Designing a minibinder against a Nectriaceae SnoaL-like domain-containing protein

A phenylalanine on one of the target's strands sits in the middle of this site, with a binder helix lying across its ring and polar side chains around the rim. The target is a SnoaL-like domain-containing protein from Nectriaceae, possibly one domain of it, and the binder has 78 residues.

Target sequence: MTSTSSHVNWTSSLDKYEKGFESIFIGEPATTQADLERLFTEDYTSIVDGKSIEFPESVEHIQHLRQVTTAIKVQVTHFLRQGNQLAERHFVTAEFSNKPPSKYEVFLFATVDESGRIERLVETLRQMDGLEEHKNLGSARA

Starting binder: MKPYDYLAELELEPPSGTPAVWGLKEEDGKYVLLVFDAKDPDEENYIRVESEDLHDVMAKAMDLAFERYGEFEGQELR

Modelled complex:
Amino acid sequence: MTSTSSHVNWTSSLDKYEKGFESIFIGEPATTQADLERLFTEDYTSIVDGKSIEFPESVEHIQHLRQVTTAIKVQVTHFLRQGNQLAERHFVTAEFSNKPPSKYEVFLFATVDESGRIERLVETLRQMDGLEEHKNLGSARA
Amino acid sequence: MKPYDYLAELELEPPSGTPAVWGLKEEDGKYVLLVFDAKDPDEENYIRVESEDLHDVMAKAMDLAFERYGEFEGQELR
Repeated sequence: MTSTSSHVNWTSSLDKYEKGFESIFIGEPATTQADLERLFTEDYTSIVDGKSIEFPESVEHIQHLRQVTTAIKVQVTHFLRQGNQLAERHFVTAEFSNKPPSKYEVFLFATVDESGRIERLVETLRQMDGLEEHKNLGSARA
Repeated sequence: MKPYDYLAELELEPPSGTPAVWGLKEEDGKYVLLVFDAKDPDEENYIRVESEDLHDVMAKAMDLAFERYGEFEGQELR
């Protein structure tokens, strides 16, 4: 039974990573935790814009993004994978109802497990265009 | 107390055989990236990048990663 573990190494190439990363932001808020568990390890931790974010907080933030955005497009321009290390640069365009879109530049470094799920990441985002209220859309808002 | 302590080091191993260790920390109101040879931890040989803006440090870190490893397999650009 070759697909029981769903060994899609989503971090193994630029195209797979781009689609996997974009999938984080697309879907029903109710399925967010399950969707993230397919992409990140059980002991996942992150640092986003200098702030440590635990997995439940990440789930909450993505649930919010899925509720408030009408579209998300991810474009990866630089992708480096070596061993269990990953480095990448991407851009996000986020669309909203009745508001102008926002664009962000992202730099991200991560480690991955044997199945290609992310164990740890460090990332920063910079808003390139959009409303001030959307400046920190991808970082922690507690 | 610092708001974050990034001792999660990134070790990239180029085909030339010497892993580089990457440490990101906060020091004196600036974000600091240190890159050093795992086999030669002498501080005089560290690459040091710093800025008050964390995104700028990450951009420089990405430039260094691609400059150092960009000629090897595992890199993709679009």

All structures here are modeled, and the effects on binding are estimates that no experiment has tested. Each mutant is made from, and compared with, the best design so far, called the template. Replacements are always in the binder.

1. Met58→Ile. This methionine, in the binder's first helix, lies against the target's central Phe107 and also Phe109, Val122, Glu123 and Thr124. The mutant is predicted to bind much worse. Isoleucine reaches only Phe107, probably because a shorter, β-branched side chain cannot spread across the sheet as flexible methionine does.

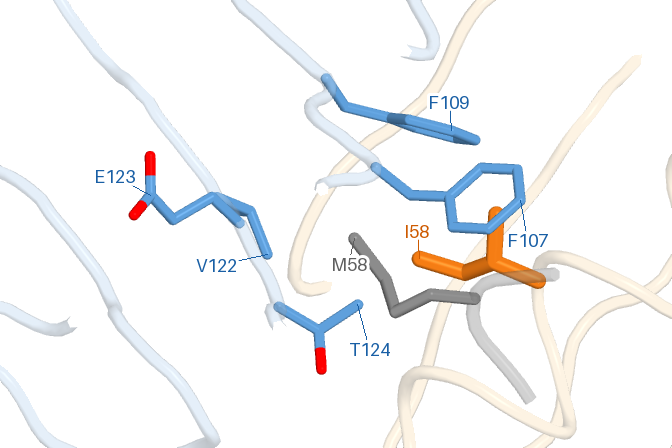
Met58→Ile with target Phe107, Phe109 and Val122, showing the old side chain in gray, the new one in orange and target residues in blue. In every panel, a dashed line is a polar contact in that particular model; only those that persist from model to model count as bonds in the text.

2. Ala59→Gly. The next helix residue rests its methyl group on target Phe107. The predicted effect is positive, and this becomes the template. Glycine only grazes the ring, while binder Met58 trades target Val122 and Glu123 for Leu108, and binder Leu33 meets target Phe109. Glycine usually costs helix stability, so the gain may reflect relief of a tight fit.

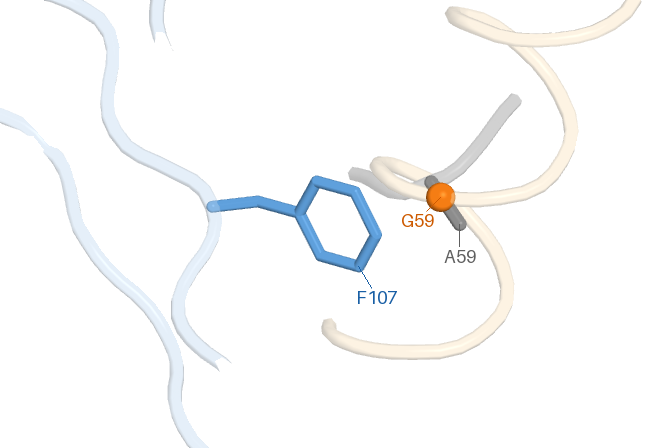
Ala59→Gly beside target Phe107.

3. Glu9→Leu. The glutamate, on the binder's first strand, only brushes target Gln85. Leucine is predicted to improve binding and is carried forward. It settles on target Phe109 and Val122, taking over from binder Ala8. A larger nonpolar side chain plausibly covers this hydrophobic patch better.

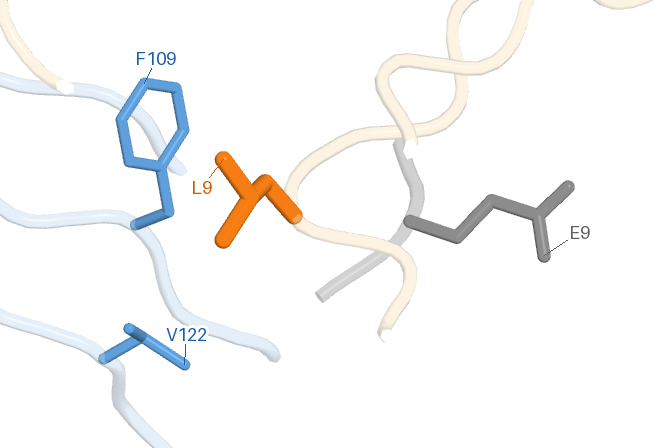
Glu9→Leu with target Phe109 and Val122.

4. Leu12→Thr. Further along that strand, the leucine contacts target Leu80 and Gln82. This mutant is predicted to bind worse. Threonine keeps Gln82 but misses Leu80, suggesting that nonpolar reach matters here.

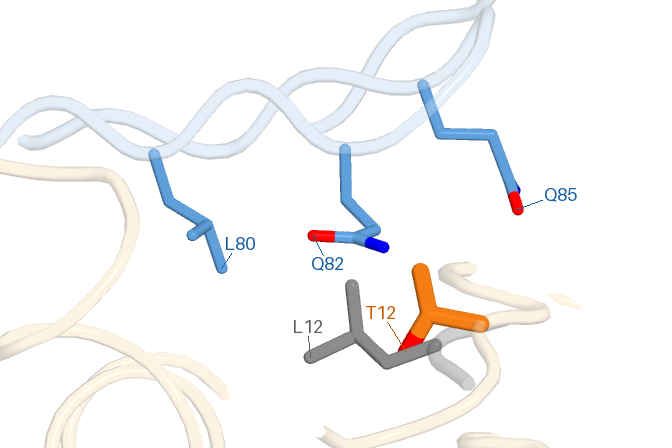
Leu12→Thr with target Leu80, Gln82 and Gln85.

5. Leu54→Tyr/Asp56→Gln/Met62→Tyr. In the binder helix, Leu54 touches target Asp49 and Thr124, Asp56 forms a salt bridge with target Arg126, and Met62 lies against target Ala87, Glu88, Phe107 and Phe109. The predicted effect is strongly negative. The binder can no longer be placed reliably, so there are no new contacts to interpret. Crowding by the tyrosines and loss of the charge are both possible causes.

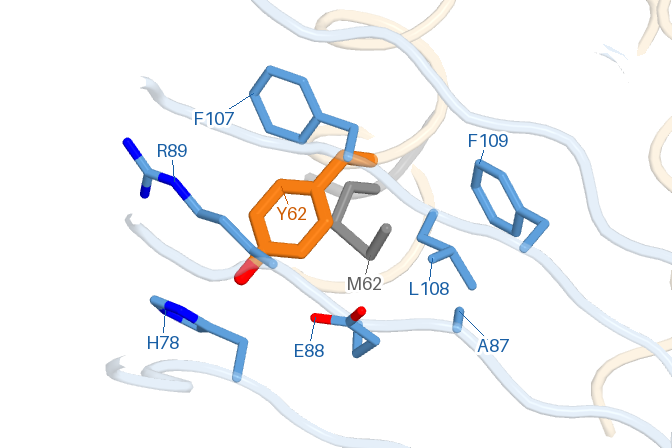
Met62→Tyr among target residues including Ala87, Glu88, Phe107 and Phe109.

6. Leu12→Pro. The template's leucine again starts against target Leu80 and Gln82. Proline is predicted to impair binding severely. It makes only a glancing contact with target Gln85, and binder Glu13 loses its backbone hydrogen bond to target Gln82. Proline restricts the backbone and lacks an amide hydrogen, so it probably distorts the strand as well as removing packing.

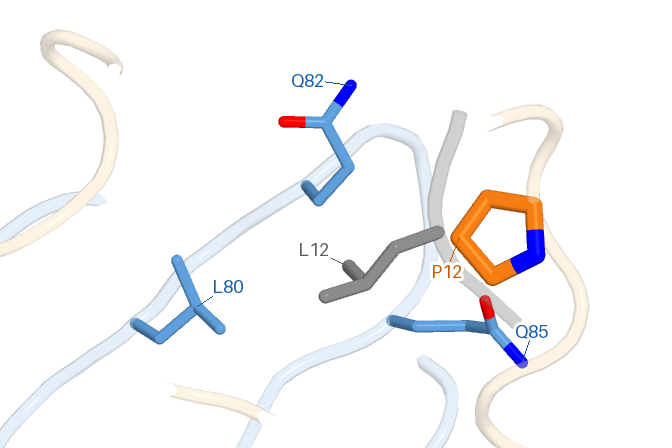
Leu12→Pro with target Leu80, Gln82 and Gln85.

7. Glu13→His/Asp53→Val/Gly59→Thr. Binder Glu13 has a backbone hydrogen bond to target Gln82, loop residue Asp53 pairs with target Arg126, and Gly59 skims target Phe107. Together the replacements are predicted to make binding much worse. Histidine touches Gln82 without the hydrogen bond, valine finds no lasting partner, and threonine presses on Phe107. Lost polar bonds or added bulk under the helix could each contribute.

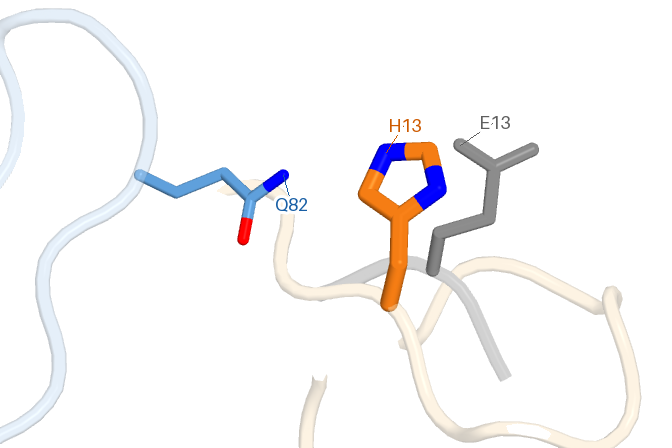
Glu13→His beside target Gln82, with the old binder laid onto the new pose.

8. His55→Val. This helix histidine hydrogen-bonds to target Glu105 and Thr124 and also touches target Phe107, Leu125 and Arg126. The mutant is predicted to bind far worse, and its position on the target becomes uncertain. Valine offers neither side-chain hydrogen bonds nor a flat ring, which likely removes an anchor.

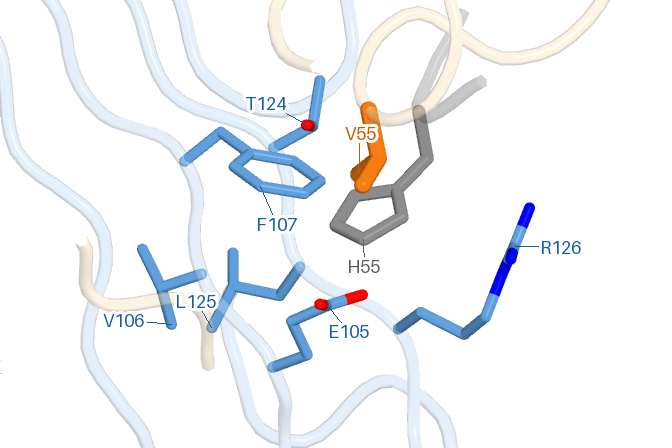
His55→Val laid onto the earlier design's pose, with target Glu105, Phe107, Thr124 and Arg126.

9. Leu9→Tyr/Phe72→Gln/Leu77→Met. Binder Leu9 covers target Phe109 and Val122, while Phe72 and Leu77, in the binder's C-terminal loop, touch target Gln82 and His78 respectively. A large negative effect is predicted. Glutamine hydrogen-bonds to Gln82 and methionine stays on His78, but tyrosine has no stable contact. Leaving the hydrophobic patch is a plausible cost, although its share cannot be separated out.

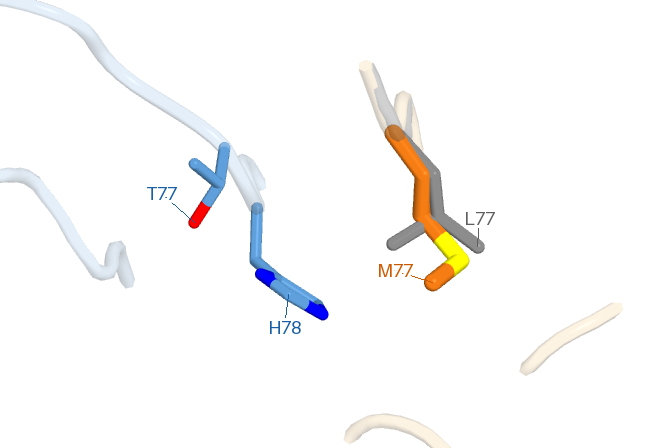
Leu77→Met with target Thr77 and His78.

10. Arg78→Trp. The binder's last residue forms salt bridges with target Asp15 and Glu18, touches target Leu14 and pairs its backbone with target Thr77. The replacement is predicted to impair binding greatly. The binder shifts, and tryptophan lands on target Phe91 and Lys103. A neutral ring cannot complement the acidic helix, so arginine probably helps set the binder's position.

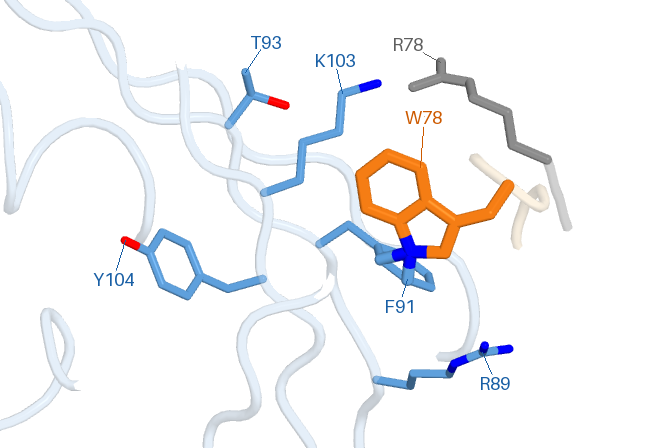
Arg78→Trp with target Phe91 and Lys103, the old binder laid onto the new pose.

11. Gly59→Arg. The glycine is just within reach of target Phe107. This mutant is predicted to bind much worse. Arginine does contact the ring, but it brings a positive charge close to target Arg126. Repulsion and crowding likely outweigh the extra packing.

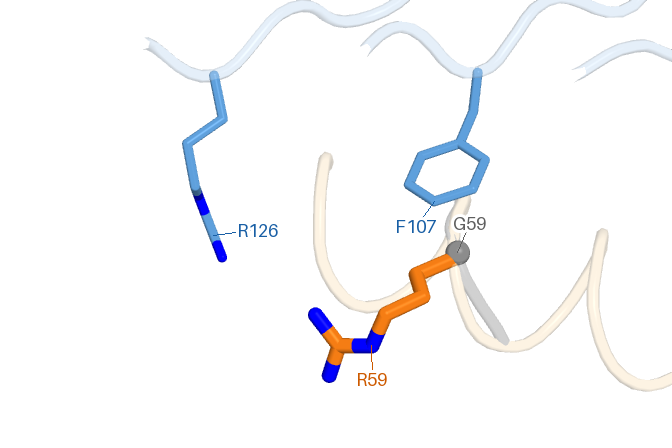
Gly59→Arg with target Phe107 and Arg126.

12. Phe72→Ser. The loop phenylalanine leans on target Gln82. The predicted effect is negative. Serine makes no persistent contact, presumably because it is too short to cover the same surface.

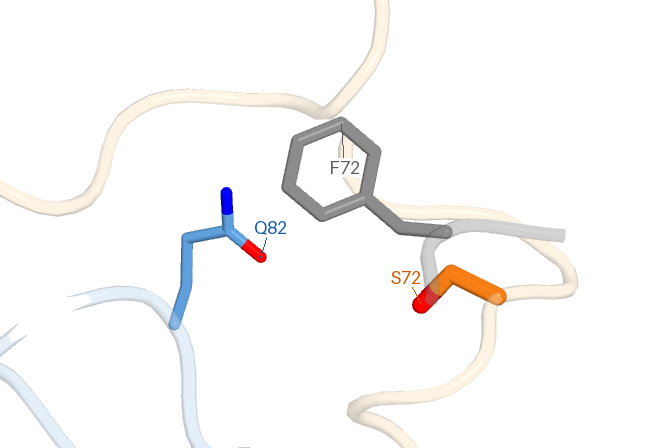
Phe72→Ser near target Gln82.

13. Phe72→Tyr/Glu76→Asp/Leu77→Phe. Binder Phe72 and Leu77 touch target Gln82 and His78 respectively. Between them, Glu76 hydrogen-bonds to the backbone of target Leu14 and pairs its own backbone with target Phe79. The combination is predicted to bind far worse. Both new rings sit on His78, aspartate loses hold of the target, and binder Gly74 loses its backbone bond to target Arg81. The shorter acid may fail to reach, or the rings may pull the loop out of register.

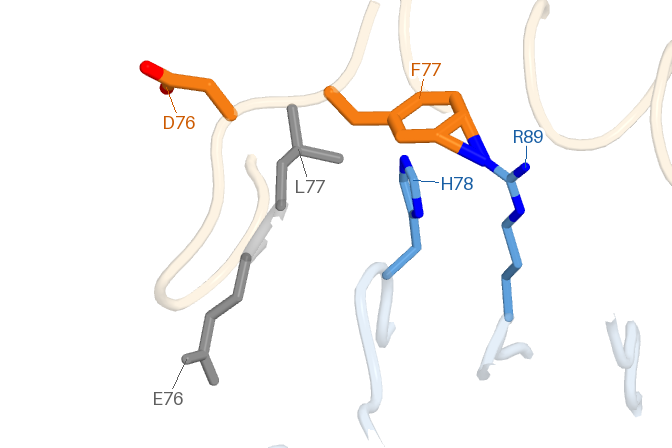
Glu76→Asp/Leu77→Phe with target His78 and Arg89, the old binder laid onto the new pose.

14. Pro15→Lys/Ala61→Gly/Phe66→Leu. Binder Pro15 is in a loop with no regular target contact. In the helix, Ala61 touches target Phe109, and Phe66 lies on target His78, Phe79 and Leu80. The set is predicted to improve binding and enters the template. Lysine and glycine make no stable contact, and leucine only brushes His78 and Leu80. Elsewhere, binder Leu7 gains target Ile47 and binder Ala8 gains target Phe109, while binder Leu9 leaves the hydrophobic patch. The local contacts do not explain the gain, though smaller helix side chains may let the binder settle differently.

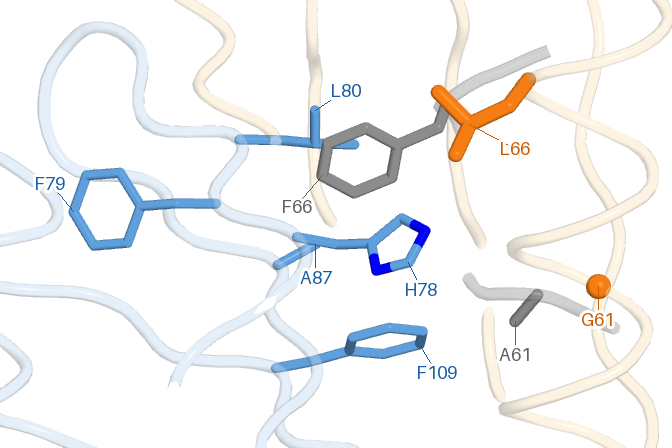
Ala61→Gly/Phe66→Leu with target His78, Phe79, Leu80 and Phe109.

15. Leu9→Glu/Leu34→Val/Glu73→Lys. Binder Leu9 now only grazes target Gln85, Leu34 on the binder's third strand has no steady target partner, and loop residue Glu73 skims target Arg81 and Gln82. Predicted binding is about the same, so the template stays. Lysine makes a backbone hydrogen bond to Gln82, while the other two positions remain peripheral. Glutamate may be tolerated again because position 9 has already left the hydrophobic patch.

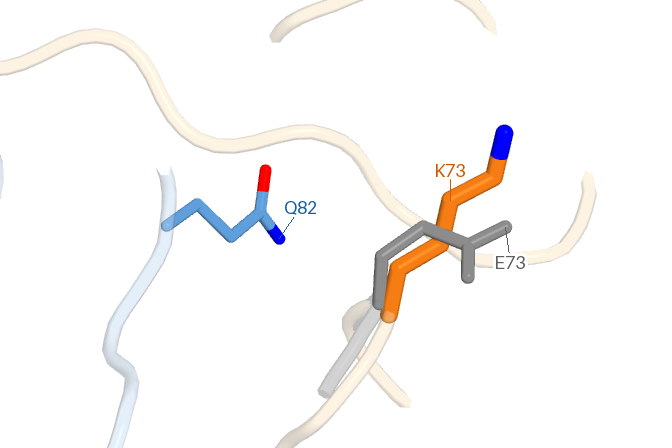
Glu73→Lys beside target Gln82.

16. Leu77→Tyr. This loop leucine rests on target His78. The predicted effect is roughly neutral, and leucine is kept. Tyrosine holds His78 and adds target Leu80, while binder Met62 loses His78 and binder Glu13 loses a hydrogen bond to target Gln82. Gains and losses may cancel.

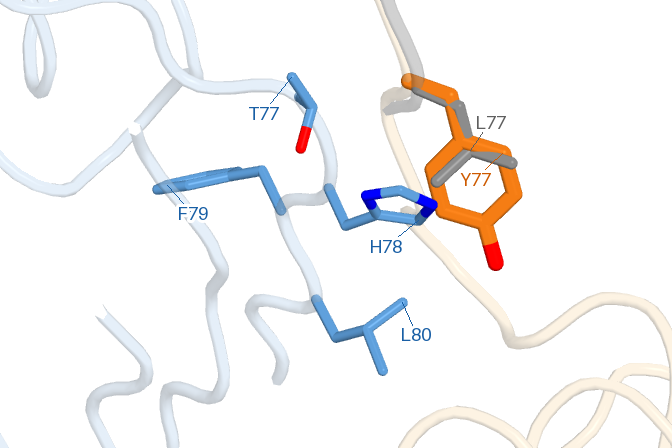
Leu77→Tyr with target His78 and Leu80.

17. Glu11→Leu. This first-strand residue has a backbone hydrogen bond to target Gln85. Binding is predicted to be essentially unchanged, and the replacement is not adopted. Leucine makes the same bond, which probably explains why the side chain matters little.

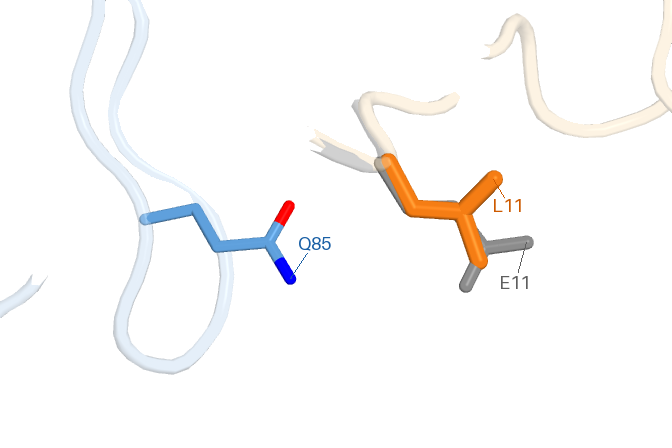
Glu11→Leu beside target Gln85.

The best design overall is mutant 14, which carries Glu9→Leu/Pro15→Lys/Ala59→Gly/Ala61→Gly/Phe66→Leu. It is predicted to bind far better than the starting binder, with a confidently modeled interface.

Final binder: MKPYDYLALLELEPKSGTPAVWGLKEEDGKYVLLVFDAKDPDEENYIRVESEDLHDVMGKGMDLALERYGEFEGQELR

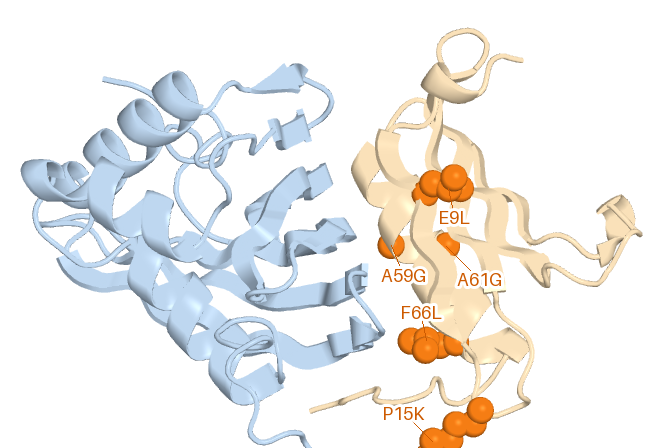
The final complex, with the target in pale blue, the binder in pale orange and side chains that differ from the start as orange spheres.

The predictions favor a binder helix lying close over target Phe107 and Phe109, with a long, flexible nonpolar side chain at binder position 58 and glycine at 59. Binder Leu10, Trp22, Leu24, Leu33 and Met62 complete the modeled hydrophobic cover. Around it they favor matched polar groups: binder His55 against target Glu105, and binder Arg78 against target Asp15 and Glu18. Binder Asp53 and Asp56 at target Arg126, and binder Glu76 at target Leu14, also look worth keeping, although they were changed only in combinations.

At the edges, the models prefer leucine at binder position 12 and phenylalanine at 72, while tolerating leucine at 11 and tyrosine at 77. The smaller residues at 61 and 66 are supported only as a set with lysine at 15. The predictions argue against proline at 12, a short branched residue at 55 or 58, bulk or positive charge at 59, and trading the terminal arginine for an aromatic ring.